Nanobody variants against an HPr domain-containing protein

The target is an HPr domain-containing protein from Eubacteriales, possibly a single domain of it, with this sequence: MRSCKVQVKNPTGLHLRPAGNLCKEALKYKSMVTFNFNGGTANAKSVLSVLGACVKCGDEIELVCEGEDEEKALETLTSFIESGLGE

The binder is a 124-residue nanobody, which starts as: EVQLVESGGGLVQPGGSLTLSCAASGFTVSGLLSAWYRQAPGKKRELVAGILRGGRTYYMDSVKGRFTISRDNAKNSVYLQMNSLRAEDTAVYYCATLLERRRGGRIDFGNVLWGQGTLVTVSS

Here is the predicted structure of the unmutated complex.
Amino acid sequence: MRSCKVQVKNPTGLHLRPAGNLCKEALKYKSMVTFNFNGGTANAKSVLSVLGACVKCGDEIELVCEGEDEEKALETLTSFIESGLGE
Amino acid sequence: EVQLVESGGGLVQPGGSLTLSCAASGFTVSGLLSAWYRQAPGKKRELVAGILRGGRTYYMDSVKGRFTISRDNAKNSVYLQMNSLRAEDTAVYYCATLLERRRGGRIDFGNVLWGQGTLVTVSS
């Protein structure tokens, strides 16, 4: 299991489009991909779960990857979030 | 036991309308994030529309202006009004609700309850 704290910079936070972009990238990995935020845990591979966490611009989340490709998943997904999730 | 039951699917002509219903039992749907998904033959299940905890709605681009999601708290139900139906809207439609449950002292945002689906066929 590997984890990293990362700030969401998207103006709308993890709303529909950036939530969808995160989910599409997370689905490329075999590892479980979750994040901790505000006392809860969300599944990054589920758009509904990501939306339900209500992450806003400037919020910090703790990305957690666990599985065969956890290190690659964490590295890539952290960079993707920091770069603005394709926005 | 918690359950979502979809109804209102059927056969409709192109340009027609249908209203899908999603009745929740064993829990209150008020204040929860709910959505409609659909799965066309040979395709993956895709998000169609959603309604946030505060009532704000969102839609995939292909259904904007044609579909309306709503929630009736008194009837403990979520609806999808589908207008101007097209052949490509043919799919099994699923209701989903994000249940907010604690697990190990944490809120689990990954607990999604699904219905069994209702078939919509748009005959061209």
């Amino acid at each position: 299991m590997r984890s990293c704290k990362v700030q969401v910079k998207n103006p709308t936070g993890l709303h529909l489009r950036p939530a969808g972009n995160l989910c599409k990238e997370a689905l490329k990995y075999k590892s479980m991909v979750t994040f901790n935020f505000n006392g809860g845990t969300a599944n990054a591979k589920s758009v509904l779960s990501v939306l339900g966490a209500c992450v806003k611009c400037g919020d910090e989340i703790e990305l957690v990857c666990e599985g065969e490709d956890e290190e690659k998943a964490l590295e890539t997904l952290t960079s993707f979030i920091e770069s603005g999730l394709g926005e | 036991e918690v359950q979502l039951v979809e109804s209102g699917g059927g056969l409709v002509q192109p340009g027609g309308s249908l209203t899908l219903s999603c009745a929740a039992s064993g829990f209150t749907v008020s204040g929860l994030l709910s959505a409609w998904y659909r799965q066309a033959p040979g395709k993956k299940r895709e998000l169609v529309a959603g309604i946030l905890r505060g009532g704000r709605t969102y839609y995939m681009d292909s259904v904007k202006g044609r579909f309306t999601i709503s929630r009736d708290n008194a009837k403990n139900s979520v609806y999808l009004q589908m207008n101007s139906l097209r052949a490509e809207d043919t799919a099994v439609y699923y209701c989903a609700t994000l249940l907010e449950r604690r697990r190990g002292g944490r809120i689990d945002f990954g607990n999604v309850l699904w219905g069994q689906g209702t078939l919509v066929t748009v005959s061209s």

The site on the target spans helical residues (L16, V47, L48, S49, L51, G52, A53), strand residues (N36, F37, G40 to N43) and loop residues (H15, G39, S46). Numbering is sequential along each chain, not by an antibody scheme. Every structure and binding outcome here is computed, not measured.

Each variant is made from the working design, the best so far, and compared with it. At first that is the starting nanobody, which has no reliably modelled position on the target.

What verdict would you give L33D/R106G/G110P for binding the target?

Prediction: Unfavourable; binding goes down. The replacements put a charge in CDR1, remove one from CDR3 and alter that loop's backbone freedom. Neither design is placed reliably, so contacts cannot explain the loss.

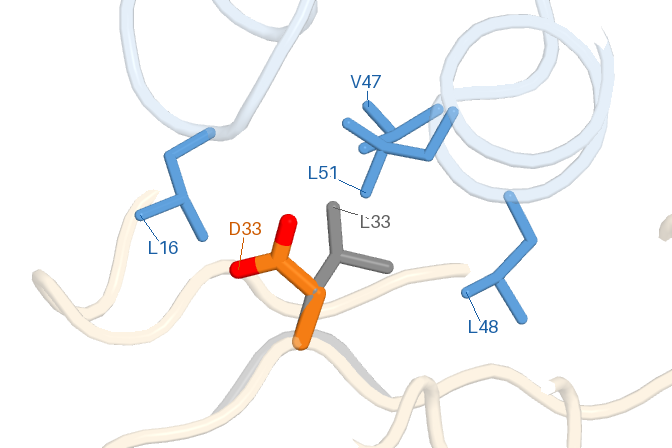
L33D near target L16, V47, L48 and L51, with the old binder laid onto the new pose (old side chain gray, new orange, target blue). These views use one predicted model apiece and draw its polar contacts as dashes; the text counts only contacts that most of the models share.

Which label fits R53W/G110A: beneficial, detrimental or neutral?

Prediction: Detrimental. CDR2 trades a positive charge for a bulky ring, and CDR3 loses a flexible glycine. The pose stays uncertain, and so does the cause.

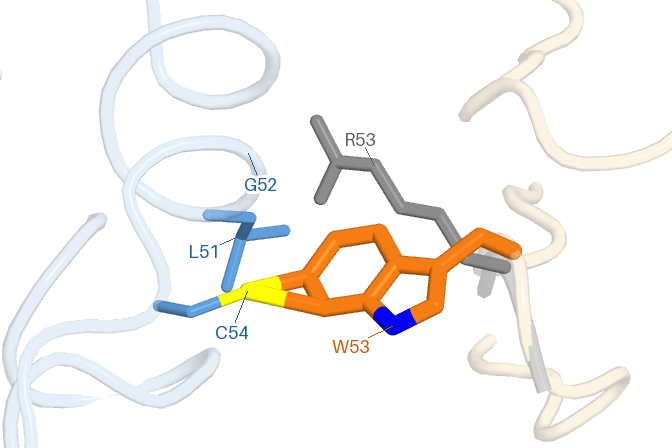
R53W beside target L51, G52 and C54.

Is Y58V/L98F/F109I an improvement over the working design?

Prediction: No, a step backward. Branched side chains replace one ring in CDR2 and one in CDR3, while CDR3 position 98 gains a ring. There is no dependable interface to show which matters.

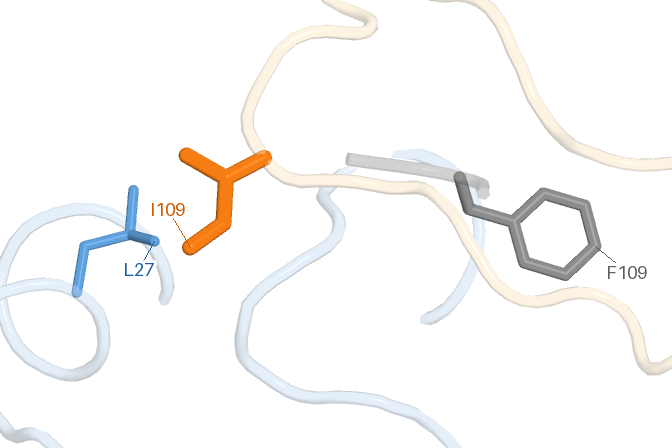
F109I near target L27, with the old binder laid onto the new pose.

Is L33I/F109K harmful or helpful to the complex?

Prediction: Harmful. Isoleucine shifts the branch point at binder position 33, and lysine puts a charge in place of a hydrophobic ring. Burying that charge could be costly, but the pose is too uncertain to tell.

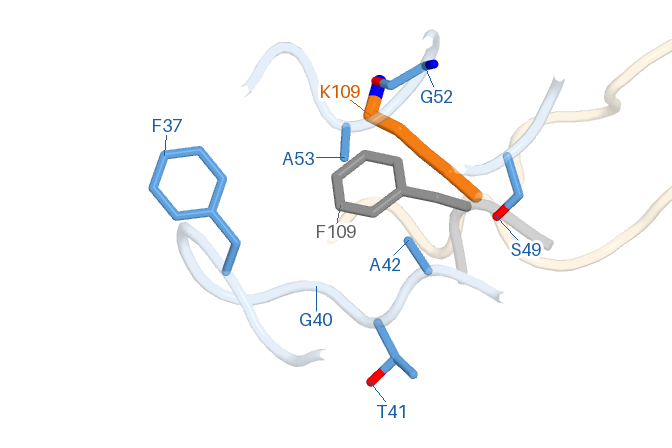
F109K among target F37, T41, A42, S49 and A53.

Is the L98H variant a stronger or weaker binder than the working design?

Prediction: Weaker. This single replacement suggests that a polar ring suits binder position 98 less well than leucine, though no trustworthy contacts show why.

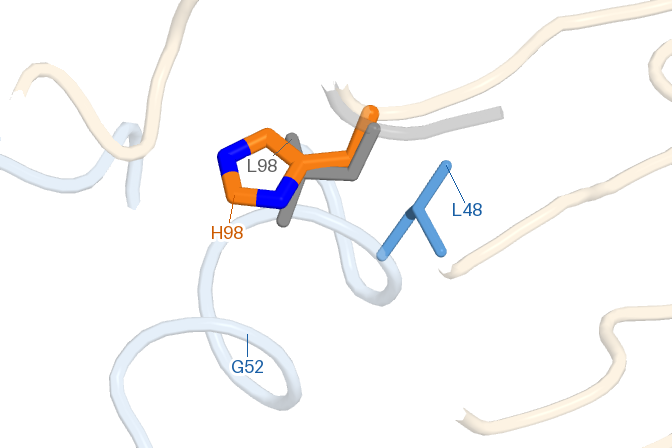
L98H beside target L48 and G52.

What is your verdict on L98I/I107N/F109V?

Prediction: Unfavourable; binding drops. Two hydrophobic CDR3 side chains change shape and a third turns polar. The binder still has no settled position, and the effects cannot be separated.

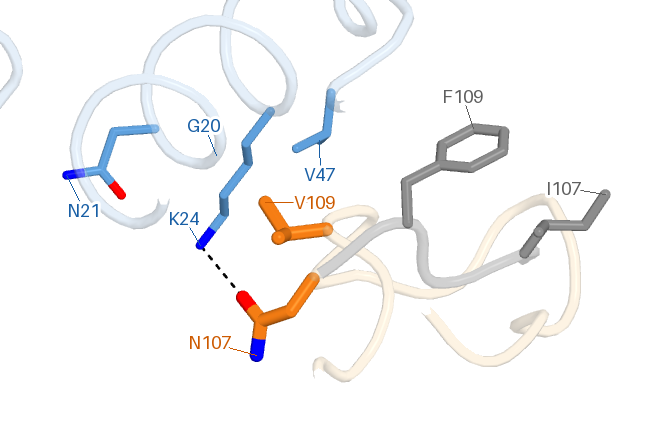
F109V and I107N near target G20, N21, K24 and V47, with the old binder laid onto the new pose.

Would you call F109L/G110S beneficial, detrimental or neutral?

Prediction: Beneficial, and both replacements enter the working design. The binder now takes a defined pose. Its L109 forms a backbone-to-backbone hydrogen bond with target T41, makes another backbone hydrogen bond to S49, and rests against A42 and A53. Binder S110 lies against target N43. Leucine may fit between strand and helix better than phenylalanine, and serine may steady CDR3, but the credit belongs to the pair.

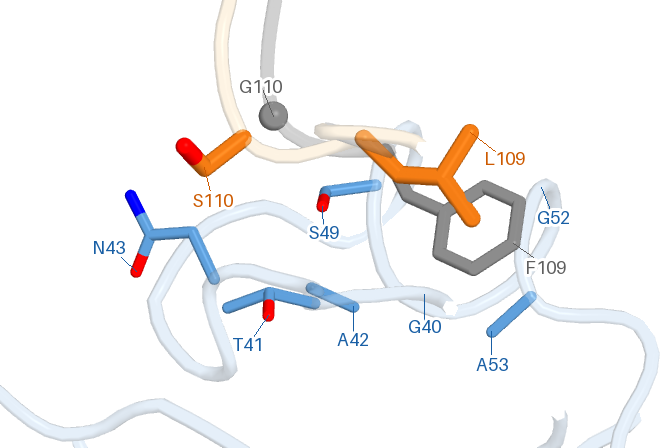
F109L and G110S with target T41, A42, N43, S49 and A53.

Does A35D improve on the working design?

Prediction: No, it is a large step backward. A35 in CDR1 sits against target L48, and with aspartate the defined pose disappears. A charge probably fares badly against that hydrophobic side chain.

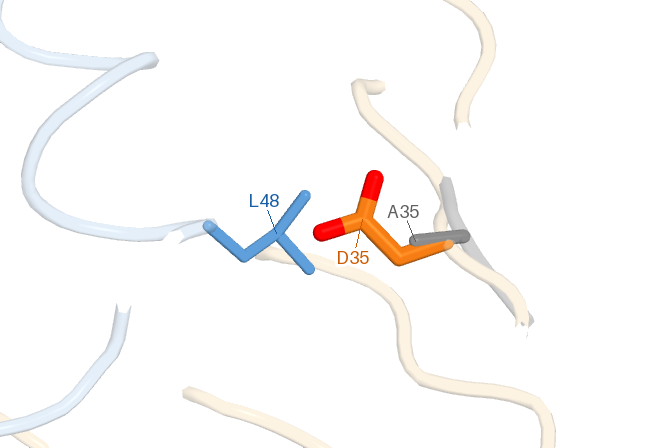
A35D beside target L48, with the variant laid onto the earlier design's pose.

Does A96L help or harm the complex?

Prediction: It harms it. Binder A96 only grazes target L48, and the leucine variant cannot be placed reliably. A light contact evidently need not mean room for a larger side chain.

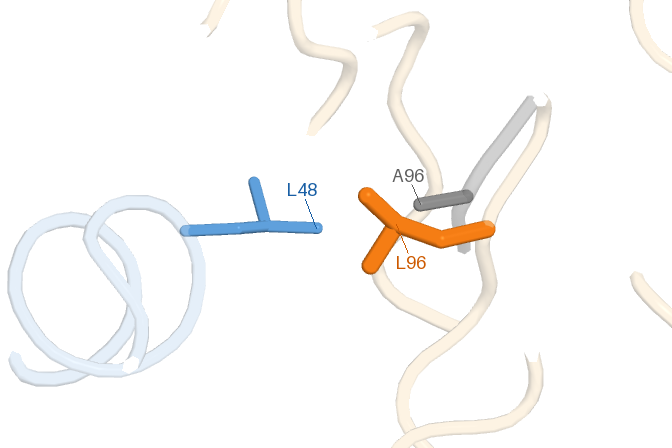
A96L beside target L48.

Does R106L make a stronger or weaker binder?

Prediction: Weaker. The CDR3 arginine hydrogen-bonds to target N36 and T41, whereas leucine simply leans on G39. Binder R53 also loses its hydrogen bond to the backbone of target G52. The new packing apparently does not repay the lost polar contacts.

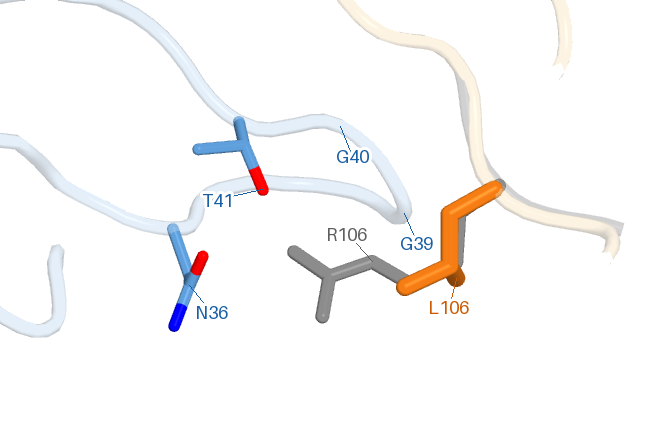
R106L with target N36, G39, G40 and T41.

What verdict does L98W/R106F/L109V deserve?

Prediction: Strongly unfavourable; binding falls sharply. In the working design, binder L98 meets target L48 and S49, binder R106 bonds to the strands, and binder L109 bridges strand and helix. With two new rings and a shorter side chain, no clear pose remains, and any of the three could be responsible.

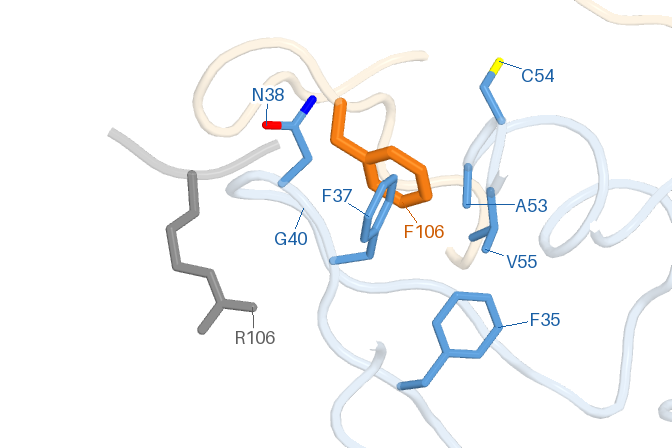
R106F near target F37, N38, G40 and A53, with the variant laid onto the earlier design's pose.

Is S110Y beneficial, detrimental or neutral?

Prediction: Detrimental. The serine fits against target N43, while tyrosine leaves the pose uncertain. Its ring may be too bulky beside the strand.

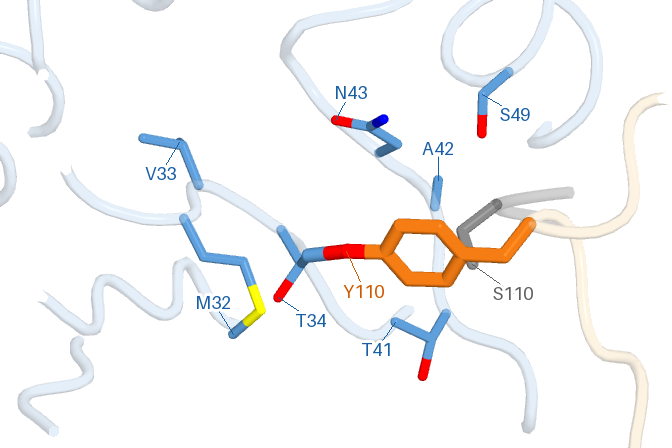
S110Y near target T34, T41, A42 and N43.

Is S34V/V112Q an improvement?

Prediction: No, it is far worse. Binder S34 and V112 both brush target L48, and the valine also brushes target S46. The variant has no dependable pose. Added bulk in CDR1, added polarity in CDR3, or both may disturb the fit around target L48.

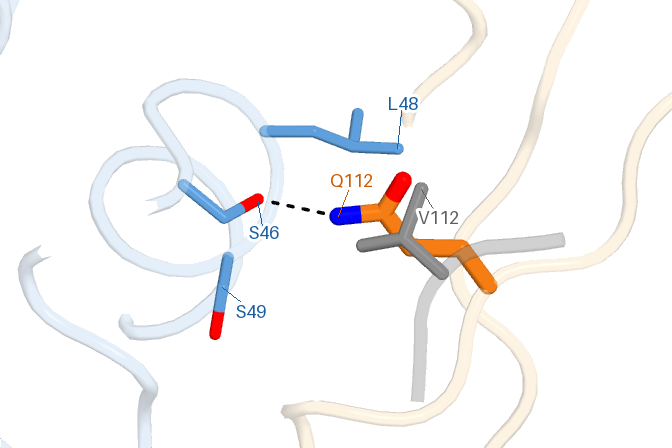
V112Q with target S46, L48 and S49.

Is L33A harmful or helpful?

Prediction: Very helpful, and it joins the working design. The CDR1 leucine presses on target L48 and L51, while alanine only skims L48. Binder L52, R106 and L109 gain packing against target L51, G40 and F37, respectively. Binder R53 loses its bond to target G52, and binder L109 its contact with target A42. The smaller side chain plausibly lets the surrounding loops settle into a better fit.

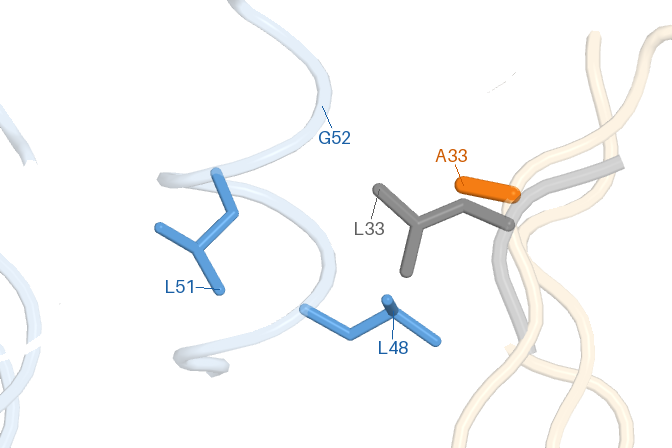
L33A with target L48, L51 and G52.

Is S30G/Y58V/D108Y stronger or weaker than the working design?

Prediction: Stronger, and all three are carried forward. Binder position 30 has no consistent target contact either way. V58 in CDR2 keeps the tyrosine's contacts with target H15 and L16 but not L51. Binder Y108 lies against target T41, which aspartate hardly reaches, and binder L109 loses target F37. This variant alone cannot assign the gain.

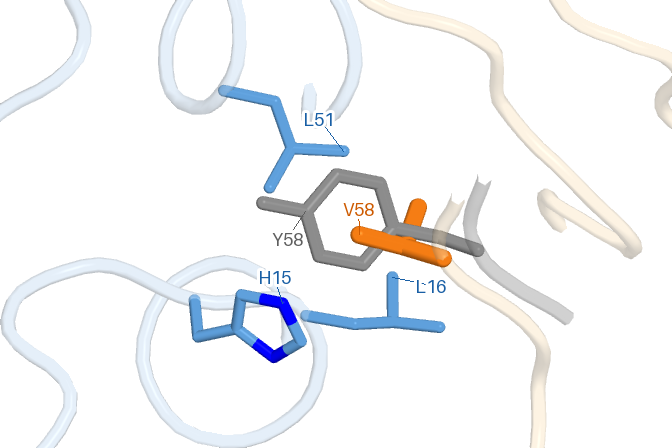
Y58V with target H15, L16 and L51.

What verdict would you give L98M?

Prediction: Strongly unfavourable; binding goes well down. Both side chains contact target L48 and S49, so the contacts do not explain it. Leucine's branched shape may fit better than the more flexible methionine.

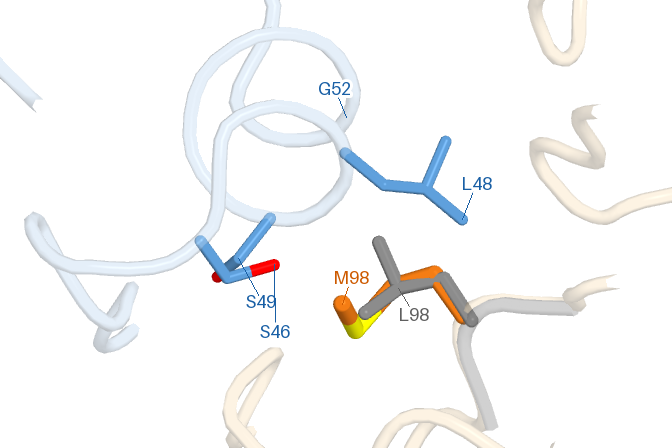
L98M with target S46, L48, S49 and G52.

Which label suits Y108D: beneficial, detrimental or neutral?

Prediction: Beneficial, so aspartate returns to the working design. Contact with target T41 becomes marginal, but binder L109 regains target F37, which may be worth more. This also suggests that the previous gain comes from S30G, Y58V or both.

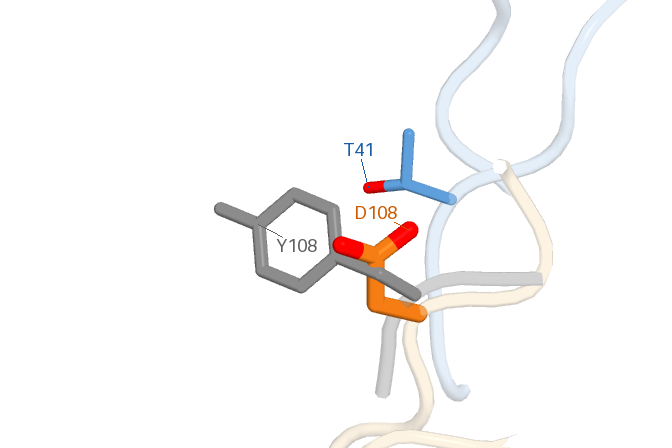
Y108D beside target T41.

Is the S34G variant an improvement?

Prediction: No, a large step backward. Serine and glycine both scarcely reach target L48, but the binder's framework L47 loses its packing against that residue. Serine may help hold the shape of this binding face.

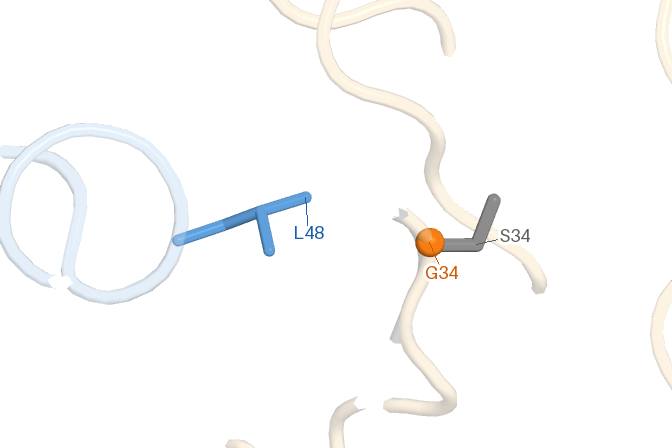
S34G beside target L48.

Is L52M/Y59M/R106S helpful or harmful to the complex?

Prediction: Harmful. In CDR2, M52 meets target L51 more fully than leucine does, and position 59 still only grazes target L16. Binder S106 keeps target G39 but loses arginine's packing and hydrogen bond with G40. Binder L98 gains target G52, while binder L109 loses target F37. Losses along the strands may outweigh gains on the helix, though no replacement is isolated.

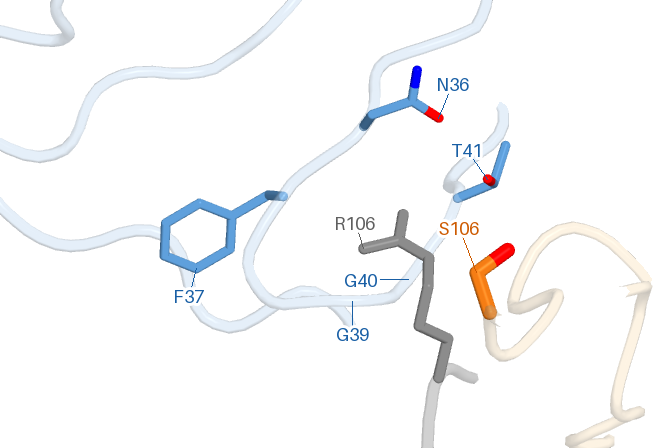
R106S with target N36, F37, G39, G40 and T41.

The best design carries S30G/L33A/Y58V/F109L/G110S. It has a confidently modelled interface and is predicted to bind far better than the start. Its sequence is: EVQLVESGGGLVQPGGSLTLSCAASGFTVGGLASAWYRQAPGKKRELVAGILRGGRTVYMDSVKGRFTISRDNAKNSVYLQMNSLRAEDTAVYYCATLLERRRGGRIDLSNVLWGQGTLVTVSS

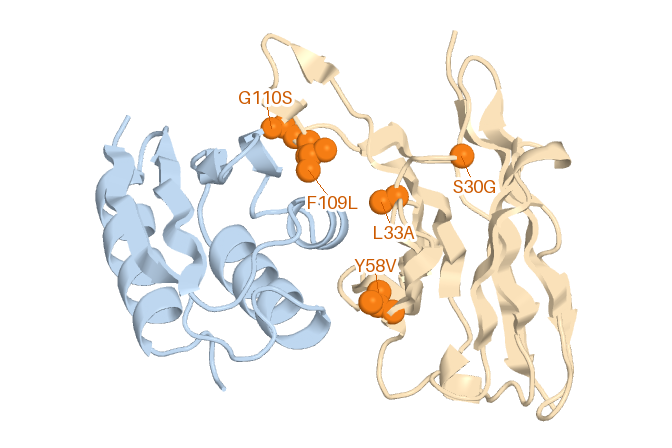
The final complex, with the target pale blue, the binder pale orange and side chains that differ from the start as orange spheres.

So what does this target want from a binder? The predictions favour a closely fitted, mostly hydrophobic cradle for target L48, formed by binder A35, L98 and framework Y37 and L47, with the tyrosine also hydrogen-bonding to that residue's backbone. Nearby, they favour alanine at binder positions 33 and 96 and serine at 34. In CDR2, V58 covers target L16 and R56 hydrogen-bonds to target H15.

They also favour a CDR3 that runs along the target's strand, with backbone hydrogen bonds from binder I107 to target G39 and T41, and from binder L109 to target T41 and S49. Leucine at 109 adds packing against target F37 and G52, arginine at 106 bonds to the backbone of target G40, and a small serine suits 110.

The predictions disfavour a negative charge at binder position 35, bulk at 96 or 110, glycine at 34, and giving up L98 or R106 for any residue tried. Fuller contact at one position, as with binder L33 or Y108, can come with a poorer modelled complex overall.